Q: The target is a chromo domain-containing protein from Glossina: MENLDENPQEYIVERVEGKRIVDGRVQYLLKWSGYDSSANTWEPVENLNCPDLVARFEETAFENEFLDEIEAESRQGLEPLKILGLTLIQKRLIFLMQWKDEEGLSFLTAAEAYSKYPQLVIKFYEERVMWDSDEEDDDAQSDNRFEI

The starting nanobody, numbered sequentially along its chain, is: QVQLVESGGGSVQAGGSLRLSCAASGSTSSINIMGWFRQAPGKEREGVAALIKIFGYTYYADSVKGRFTVSLDNAKNTVYLQMNSLKPEDTALYYCAATSGTWWRLKDSSGVDYWGQGTQVTVSA

In silico complex, binder last:
Amino acid sequence: MENLDENPQEYIVERVEGKRIVDGRVQYLLKWSGYDSSANTWEPVENLNCPDLVARFEETAFENEFLDEIEAESRQGLEPLKILGLTLIQKRLIFLMQWKDEEGLSFLTAAEAYSKYPQLVIKFYEERVMWDSDEEDDDAQSDNRFEI
Amino acid sequence: QVQLVESGGGSVQAGGSLRLSCAASGSTSSINIMGWFRQAPGKEREGVAALIKIFGYTYYADSVKGRFTVSLDNAKNTVYLQMNSLKPEDTALYYCAATSGTWWRLKDSSGVDYWGQGTQVTVSA
Repeated sequence: MENLDENPQEYIVERVEGKRIVDGRVQYLLKWSGYDSSANTWEPVENLNCPDLVARFEETAFENEFLDEIEAESRQGLEPLKILGLTLIQKRLIFLMQWKDEEGLSFLTAAEAYSKYPQLVIKFYEERVMWDSDEEDDDAQSDNRFEI
Repeated sequence: QVQLVESGGGSVQAGGSLRLSCAASGSTSSINIMGWFRQAPGKEREGVAALIKIFGYTYYADSVKGRFTVSLDNAKNTVYLQMNSLKPEDTALYYCAATSGTWWRLKDSSGVDYWGQGTQVTVSA
């Protein structure tokens, strides 16, 4: 482990931020709790005692590749049918789209969905809006309140 | 790097039930979608059902809706196909399929990365 040189009390790993291969050996870039990123060190896998943090990093790496594939995907010639769901991947909204004529399912970024299929996005959210039980009071709808 | 092993195929009378299993092993954390295709003699392979893991969403071909149910045991990386009210038209070789990609099509197998060997389902009148 690269020595942080100052108070050699406890070195607690905050997160894994990178991976590399040196001489056929895997190393991970560690962010240390209580230190800024300028103090990050590359450590060989056998020096680590943070399997959950390594697993989180590897999961994030797979998710980044998945997000890149979604952004690169072409949808030429496909007719949209319905948005089926919404989830978060690394704080980014990802929609599940169903295509017409049993063309299947694919994933869309929010940017693509909002830009290309705004009416389907609106319909998806409208179907999931919950209304207050006070709707019985007649407000003589005198304005167009809308929330998006 | 991902292996899919099906089980549970067999013969049954019309109206009967079968449950297919597909155990995934290897680098399964990269799998985004798992599901089932089938191929009847003289026909093209067609999508039957799929489970989209990050959404927990299941979808089905129109011909099997209401009769078939796909489910996943995440701890075992095993996808199931419960087939109820079976018809002679359901007779086919059933394949487990998986992808790490962003597509799943019912019309054809484009986008599938991994296939099982197939298990025969035969439904007699």

A: Every structure and binding outcome here is a computed prediction, not a measurement.

Q: Round one mutates the binder from Y to V at position 59 and T to Y at position 102. What happens?

A: Originally, Y59 in CDR2 touches target L105, and T102 in CDR3 touches target F66, E69, I70 and F107. Computed binding goes down, so the starting design remains the incumbent. V59 still meets L105, while Y102 hydrogen-bonds to E69 but loses I70. Binder S30 and I33 also lose contacts. The larger ring may fit poorly, though either mutation could be responsible.

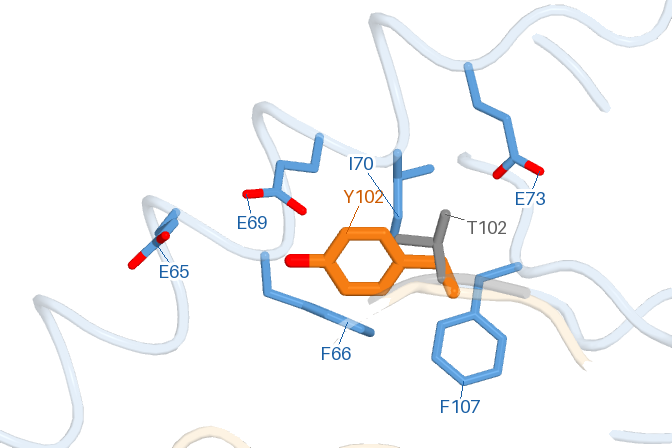
T to Y at position 102 near target F66, E69, I70 and F107, with the old side chain gray, the new orange and target residues blue. Only one of the repeated predictions is pictured each time, with dashes for its possible hydrogen bonds; some don't hold up in repeat predictions, and the text doesn't count them.

Q: What about G to S at position 101 with L to Q at position 106?

A: In CDR3, G101 grazes target F66, E69 and F107, and L106 rests on target E102. The pair scores about level with the incumbent and is not kept. Both new residues only brush the target. Binder T102 gains a backbone hydrogen bond with target F107, while binder K107 loses its salt bridge to target E103, changes that may offset each other.

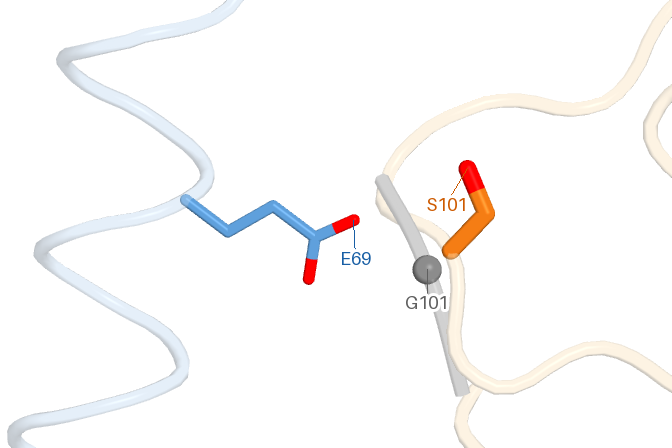
G to S at position 101, beside target E69.

Q: And F to I at position 55 with K to V at position 107?

A: F55 in CDR2 lies against target strand residues G85, L86, T87, I94, F95, L96 and F107. K107 touches target E102, pairs with E103 and hydrogen-bonds to the D101 backbone. This variant underperforms in silico. I55 reaches only L86, T87 and L96, and V107 only E102. Reduced packing and the missing charge probably both contribute.

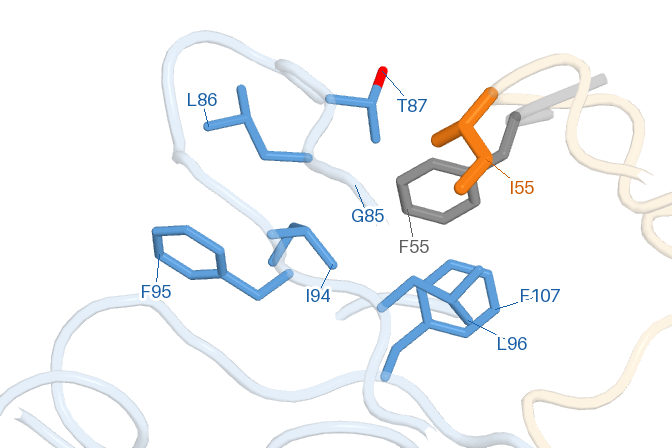
F to I at position 55, with target L86, T87, L96 and F107.

Q: Round four brings Y to S at position 57 and T to G at position 102. How does it fare?

A: Y57 in CDR2 covers target L84 and L96, and T102 leans on the target's F66 helix and F107. The design is predicted to bind more weakly. S57 has no steady contact, and G102 makes just a backbone hydrogen bond with F107. Gains at binder Y59 and D62 apparently cannot replace the lost packing.

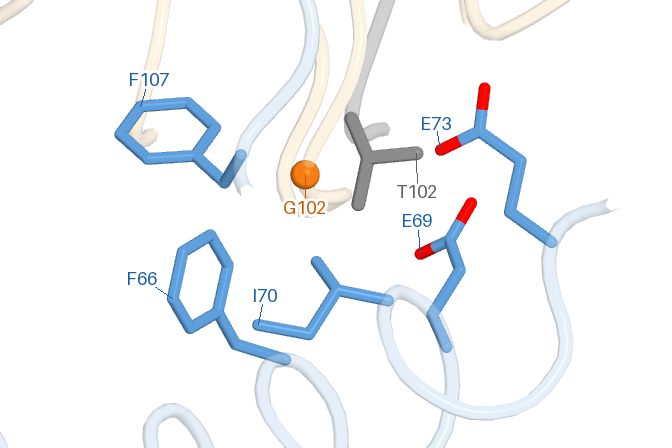
T to G at position 102, near target F66, E69, I70 and F107.

Q: What comes of W to Q at position 103 with L to Q at position 106?

A: W103 in CDR3 contacts target L78, W99 and S106, while L106 touches target E102. Computed binding goes up, and this becomes the incumbent. Q103 keeps S106 and hydrogen-bonds to target E73. Q106 stays on E102, which binder framework residue D62 now engages too, and binder Y59 adds target G104. A polar amide plausibly suits acidic E73, although the mutation at 103 is never tested alone.

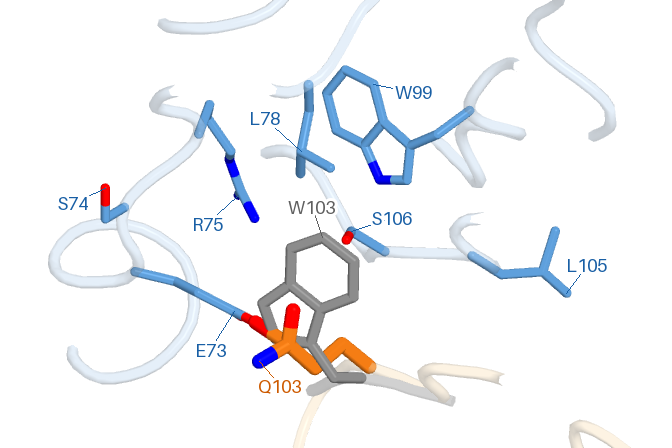
W to Q at position 103, among target E73, L78, W99 and S106.

Q: What about Y to L at position 59 and T to R at position 102?

A: Y59 now touches target G104 and L105. T102 contacts target F66, E69, I70 and F107, with a backbone hydrogen bond to F107. The pair scores below the incumbent. R102 forms salt bridges with target E69 and E73 but loses the backbone bond, and L59 gives up G104. The new charge pairs seemingly fail to cover these losses and others at binder D62 and Q103.

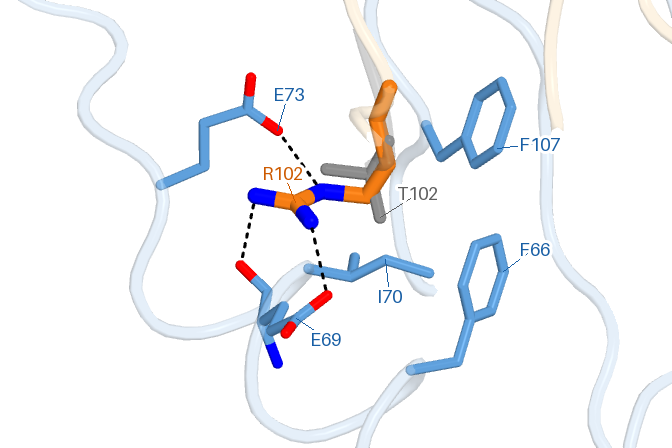
T to R at position 102, with target E69, E73 and F107.

Q: Round seven is F to Q at position 55 alone. What does that do?

A: F55 spans the target's strand patch around L96. Computed binding drops sharply. Q55 touches only target T87 and L96, and binder T102 stops packing against target F107. A polar amide is probably a poor substitute for a broad aromatic ring on this largely hydrophobic surface.

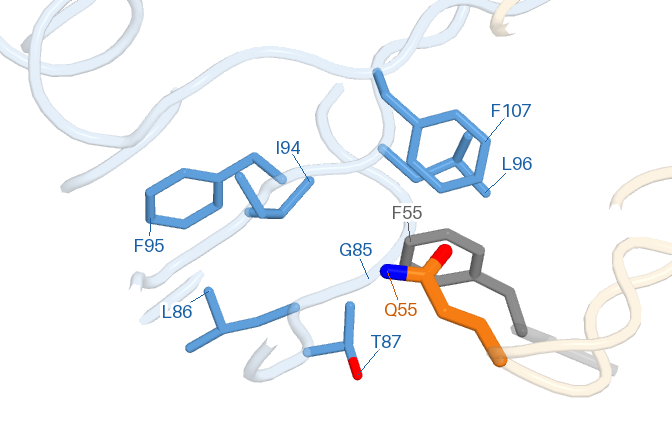
F to Q at position 55, with target T87, I94, F95 and L96.

Q: And S to L at position 30?

A: S30 in CDR1 only skims target F62. Predicted binding is essentially unchanged, so the incumbent stays. L30 does settle against F62, which suggests that this extra hydrophobic contact is worth little.

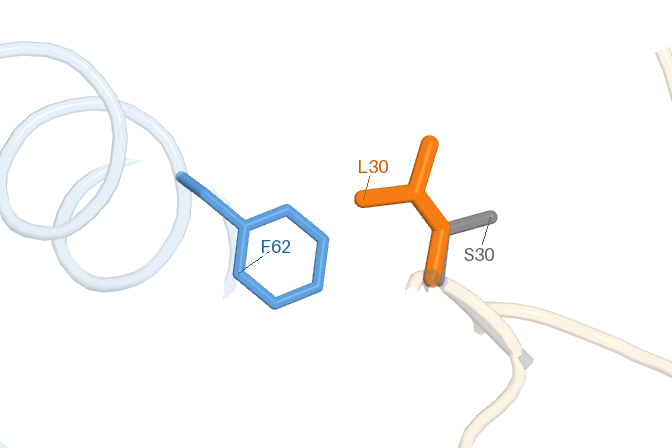
S to L at position 30, beside target F62.

Q: How does K to V at position 107 do by itself?

A: K107 bonds to the backbone of target D101 and forms a salt bridge with target E103. The mutant is predicted to bind far more weakly. V107 finds no lasting contact, binder T102 loses its backbone bond to target F107, and binder Q103 slips off target S106. The lysine may help hold CDR3 in place by gripping this acidic loop.

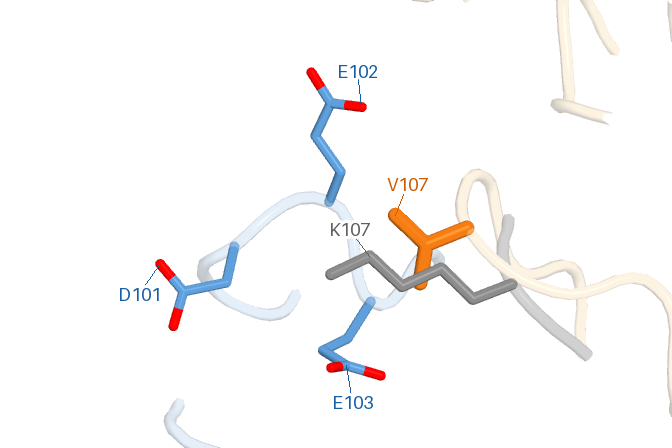
K to V at position 107, near target D101, E102 and E103.

Q: Round ten pairs F to L at position 55 with Y to G at position 59. What is the result?

A: F55 covers the strand patch, and Y59 meets target G104 and L105. The pair scores far below the incumbent. The model cannot place the binder reliably, so there are no new contacts to interpret. Removing both rings may leave CDR2 too little surface to dock with.

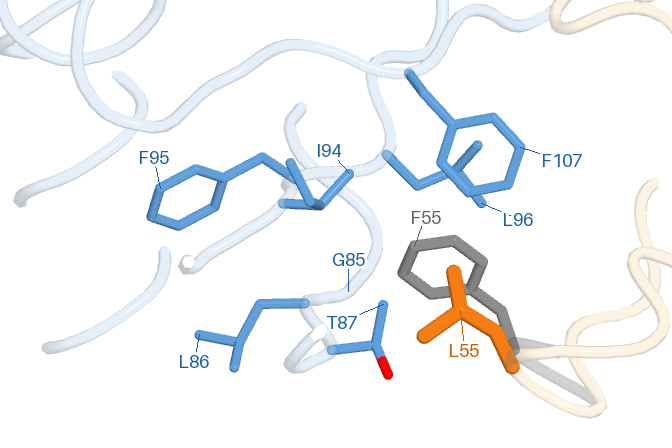
F to L at position 55, with target T87, L96 and F107.

Q: What about K to N at position 107?

A: The lysine again starts out linked to target D101 and E103. Computed binding goes down. N107 merely grazes target E102, and binder T102 loses its packing on target F107. Polarity alone seems insufficient without lysine's reach and charge.

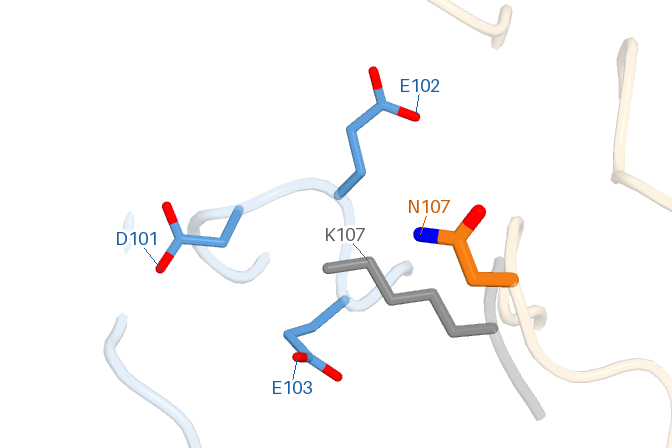
K to N at position 107, beside target D101, E102 and E103.

Q: And Q to K at position 106?

A: Q106 lies against target E102. The mutant underperforms the incumbent in silico. K106 keeps that contact and adds a salt bridge to E102, so the contacts do not explain the decline.

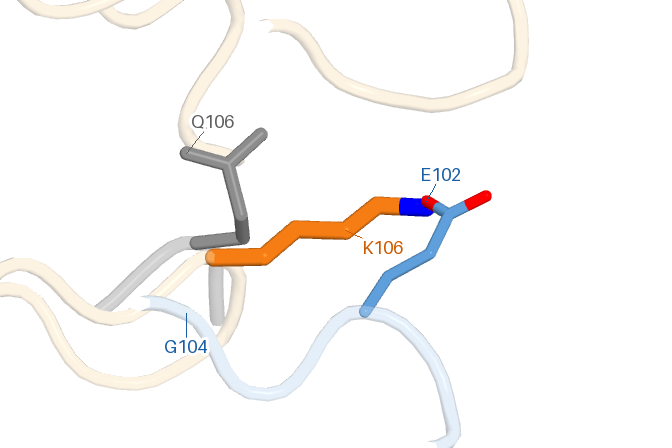
Q to K at position 106, with target E102 and G104.

Q: Round thirteen combines N to D at position 32 with F to I at position 55. How does it compare?

A: N32 in CDR1 touches target F66, and F55 occupies the strand patch. The variant is predicted to bind more weakly. D32 retains F66, but I55 holds only target T87 and L96. The smaller footprint is a likely cause, though adding negative charge against an acidic target may also cost something.

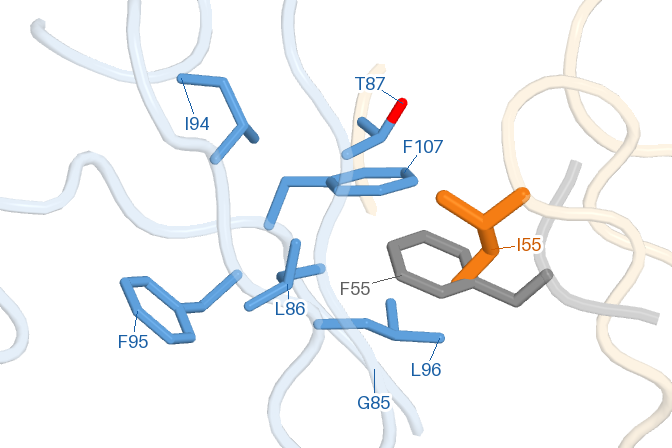
F to I at position 55, near target T87, F95, L96 and F107.

Q: What follows from I to L at position 52 and K to P at position 107?

A: I52 in CDR2 contacts target L105 and F107, while K107 holds target D101 and E103. Computed binding falls steeply. L52 adds target L96, but P107 scarcely reaches E103, and binder I54, Y59 and D62 lose contacts. The earlier rounds make the missing lysine the likelier cause, and proline may also distort the loop.

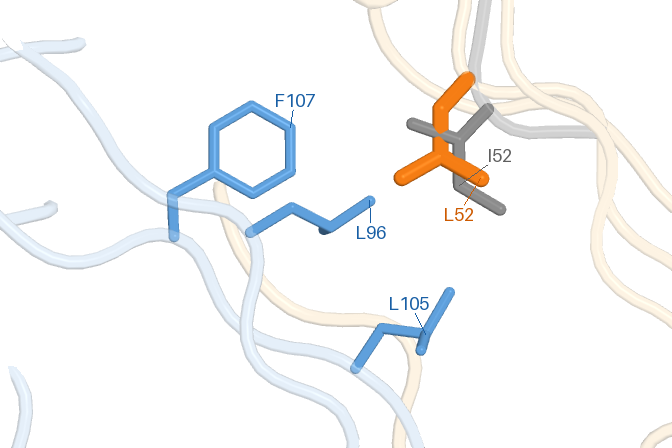
I to L at position 52, with target L96, L105 and F107.

Q: What about I to P at position 54?

A: I54 in CDR2 sits against target F66 and F107. The mutant outperforms the incumbent in silico and replaces it. P54 keeps F107 and trades F66 for target I89. Proline's ring may steady the turn next to binder F55 while still offering a hydrophobic surface.

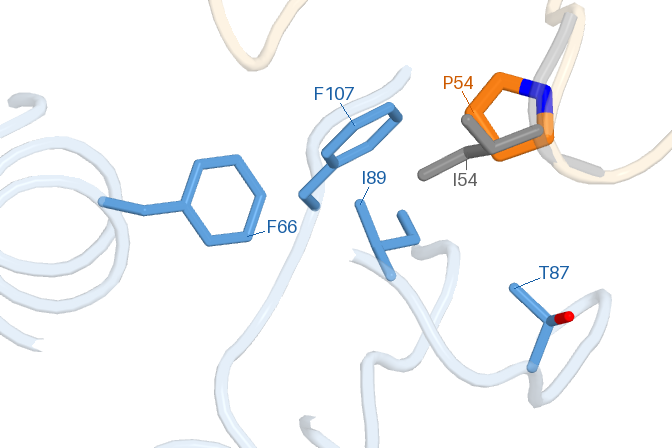
I to P at position 54, among target F66, T87, I89 and F107.

Q: And P to V at position 54 with R to K at position 105?

A: P54 touches target I89 and F107. R105 in CDR3 rests on target L78 and holds target E103 through a salt bridge and a hydrogen bond to its backbone. The pair scores far below the incumbent. V54 loses I89, and K105 merely touches E103. Proline's rigidity and arginine's hydrogen bonding may both matter, but this round cannot separate them.

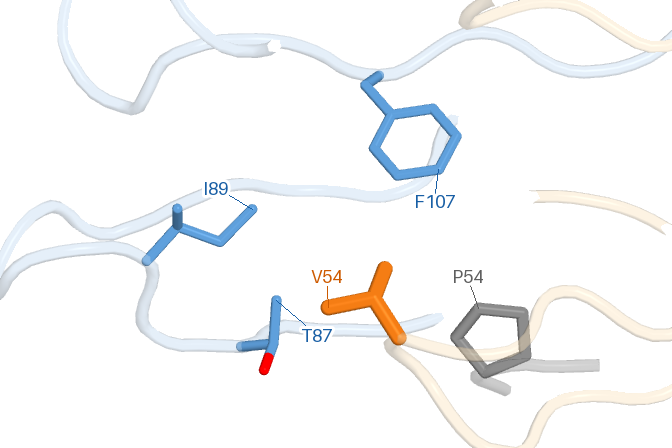
P to V at position 54, near target T87, I89 and F107.

Q: Which design comes out best overall?

A: It carries I to P at position 54, W to Q at position 103 and L to Q at position 106. It is predicted to bind far more tightly than the start, with a confidently modelled interface.

Its sequence is: QVQLVESGGGSVQAGGSLRLSCAASGSTSSINIMGWFRQAPGKEREGVAALIKPFGYTYYADSVKGRFTVSLDNAKNTVYLQMNSLKPEDTALYYCAATSGTQWRQKDSSGVDYWGQGTQVTVSA

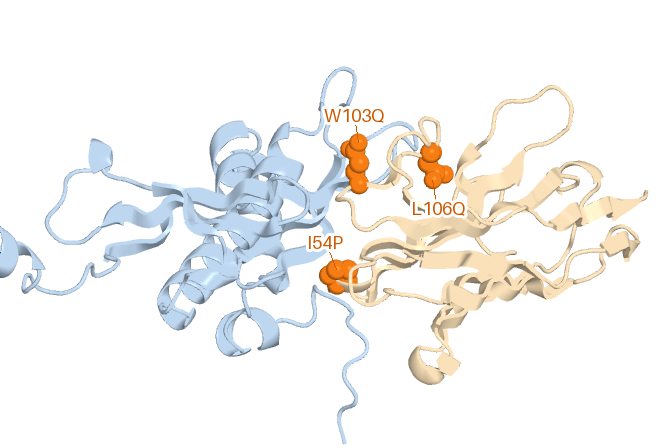
The final complex, with the target pale blue, the binder pale orange and side chains that differ from the start as orange spheres.

Q: What does this target want from a binder?

A: The predictions favor a hydrophobic CDR2 over the target's strands. Binder F55 is central, with proline at 54 and with I52, Y57 and Y59 covering the area around target L96 and L105. In CDR3 they favor glutamine at 103 facing target E73, neutral glutamine over lysine at 106, and backbone hydrogen bonds from binder T102 and W104 to target F107 and L105. Long, positive side chains at binder 105 and 107 appear to suit the acidic loop. Every replacement of K107 lowers computed binding, although it is R105 that pairs with target E103 in the final model.

The predictions disfavor smaller or polar residues at 55. Changes to binder Y57, Y59, T102 and R105 also look costly, but that evidence comes only from paired mutations. An added contact or salt bridge does not by itself guarantee tighter predicted binding.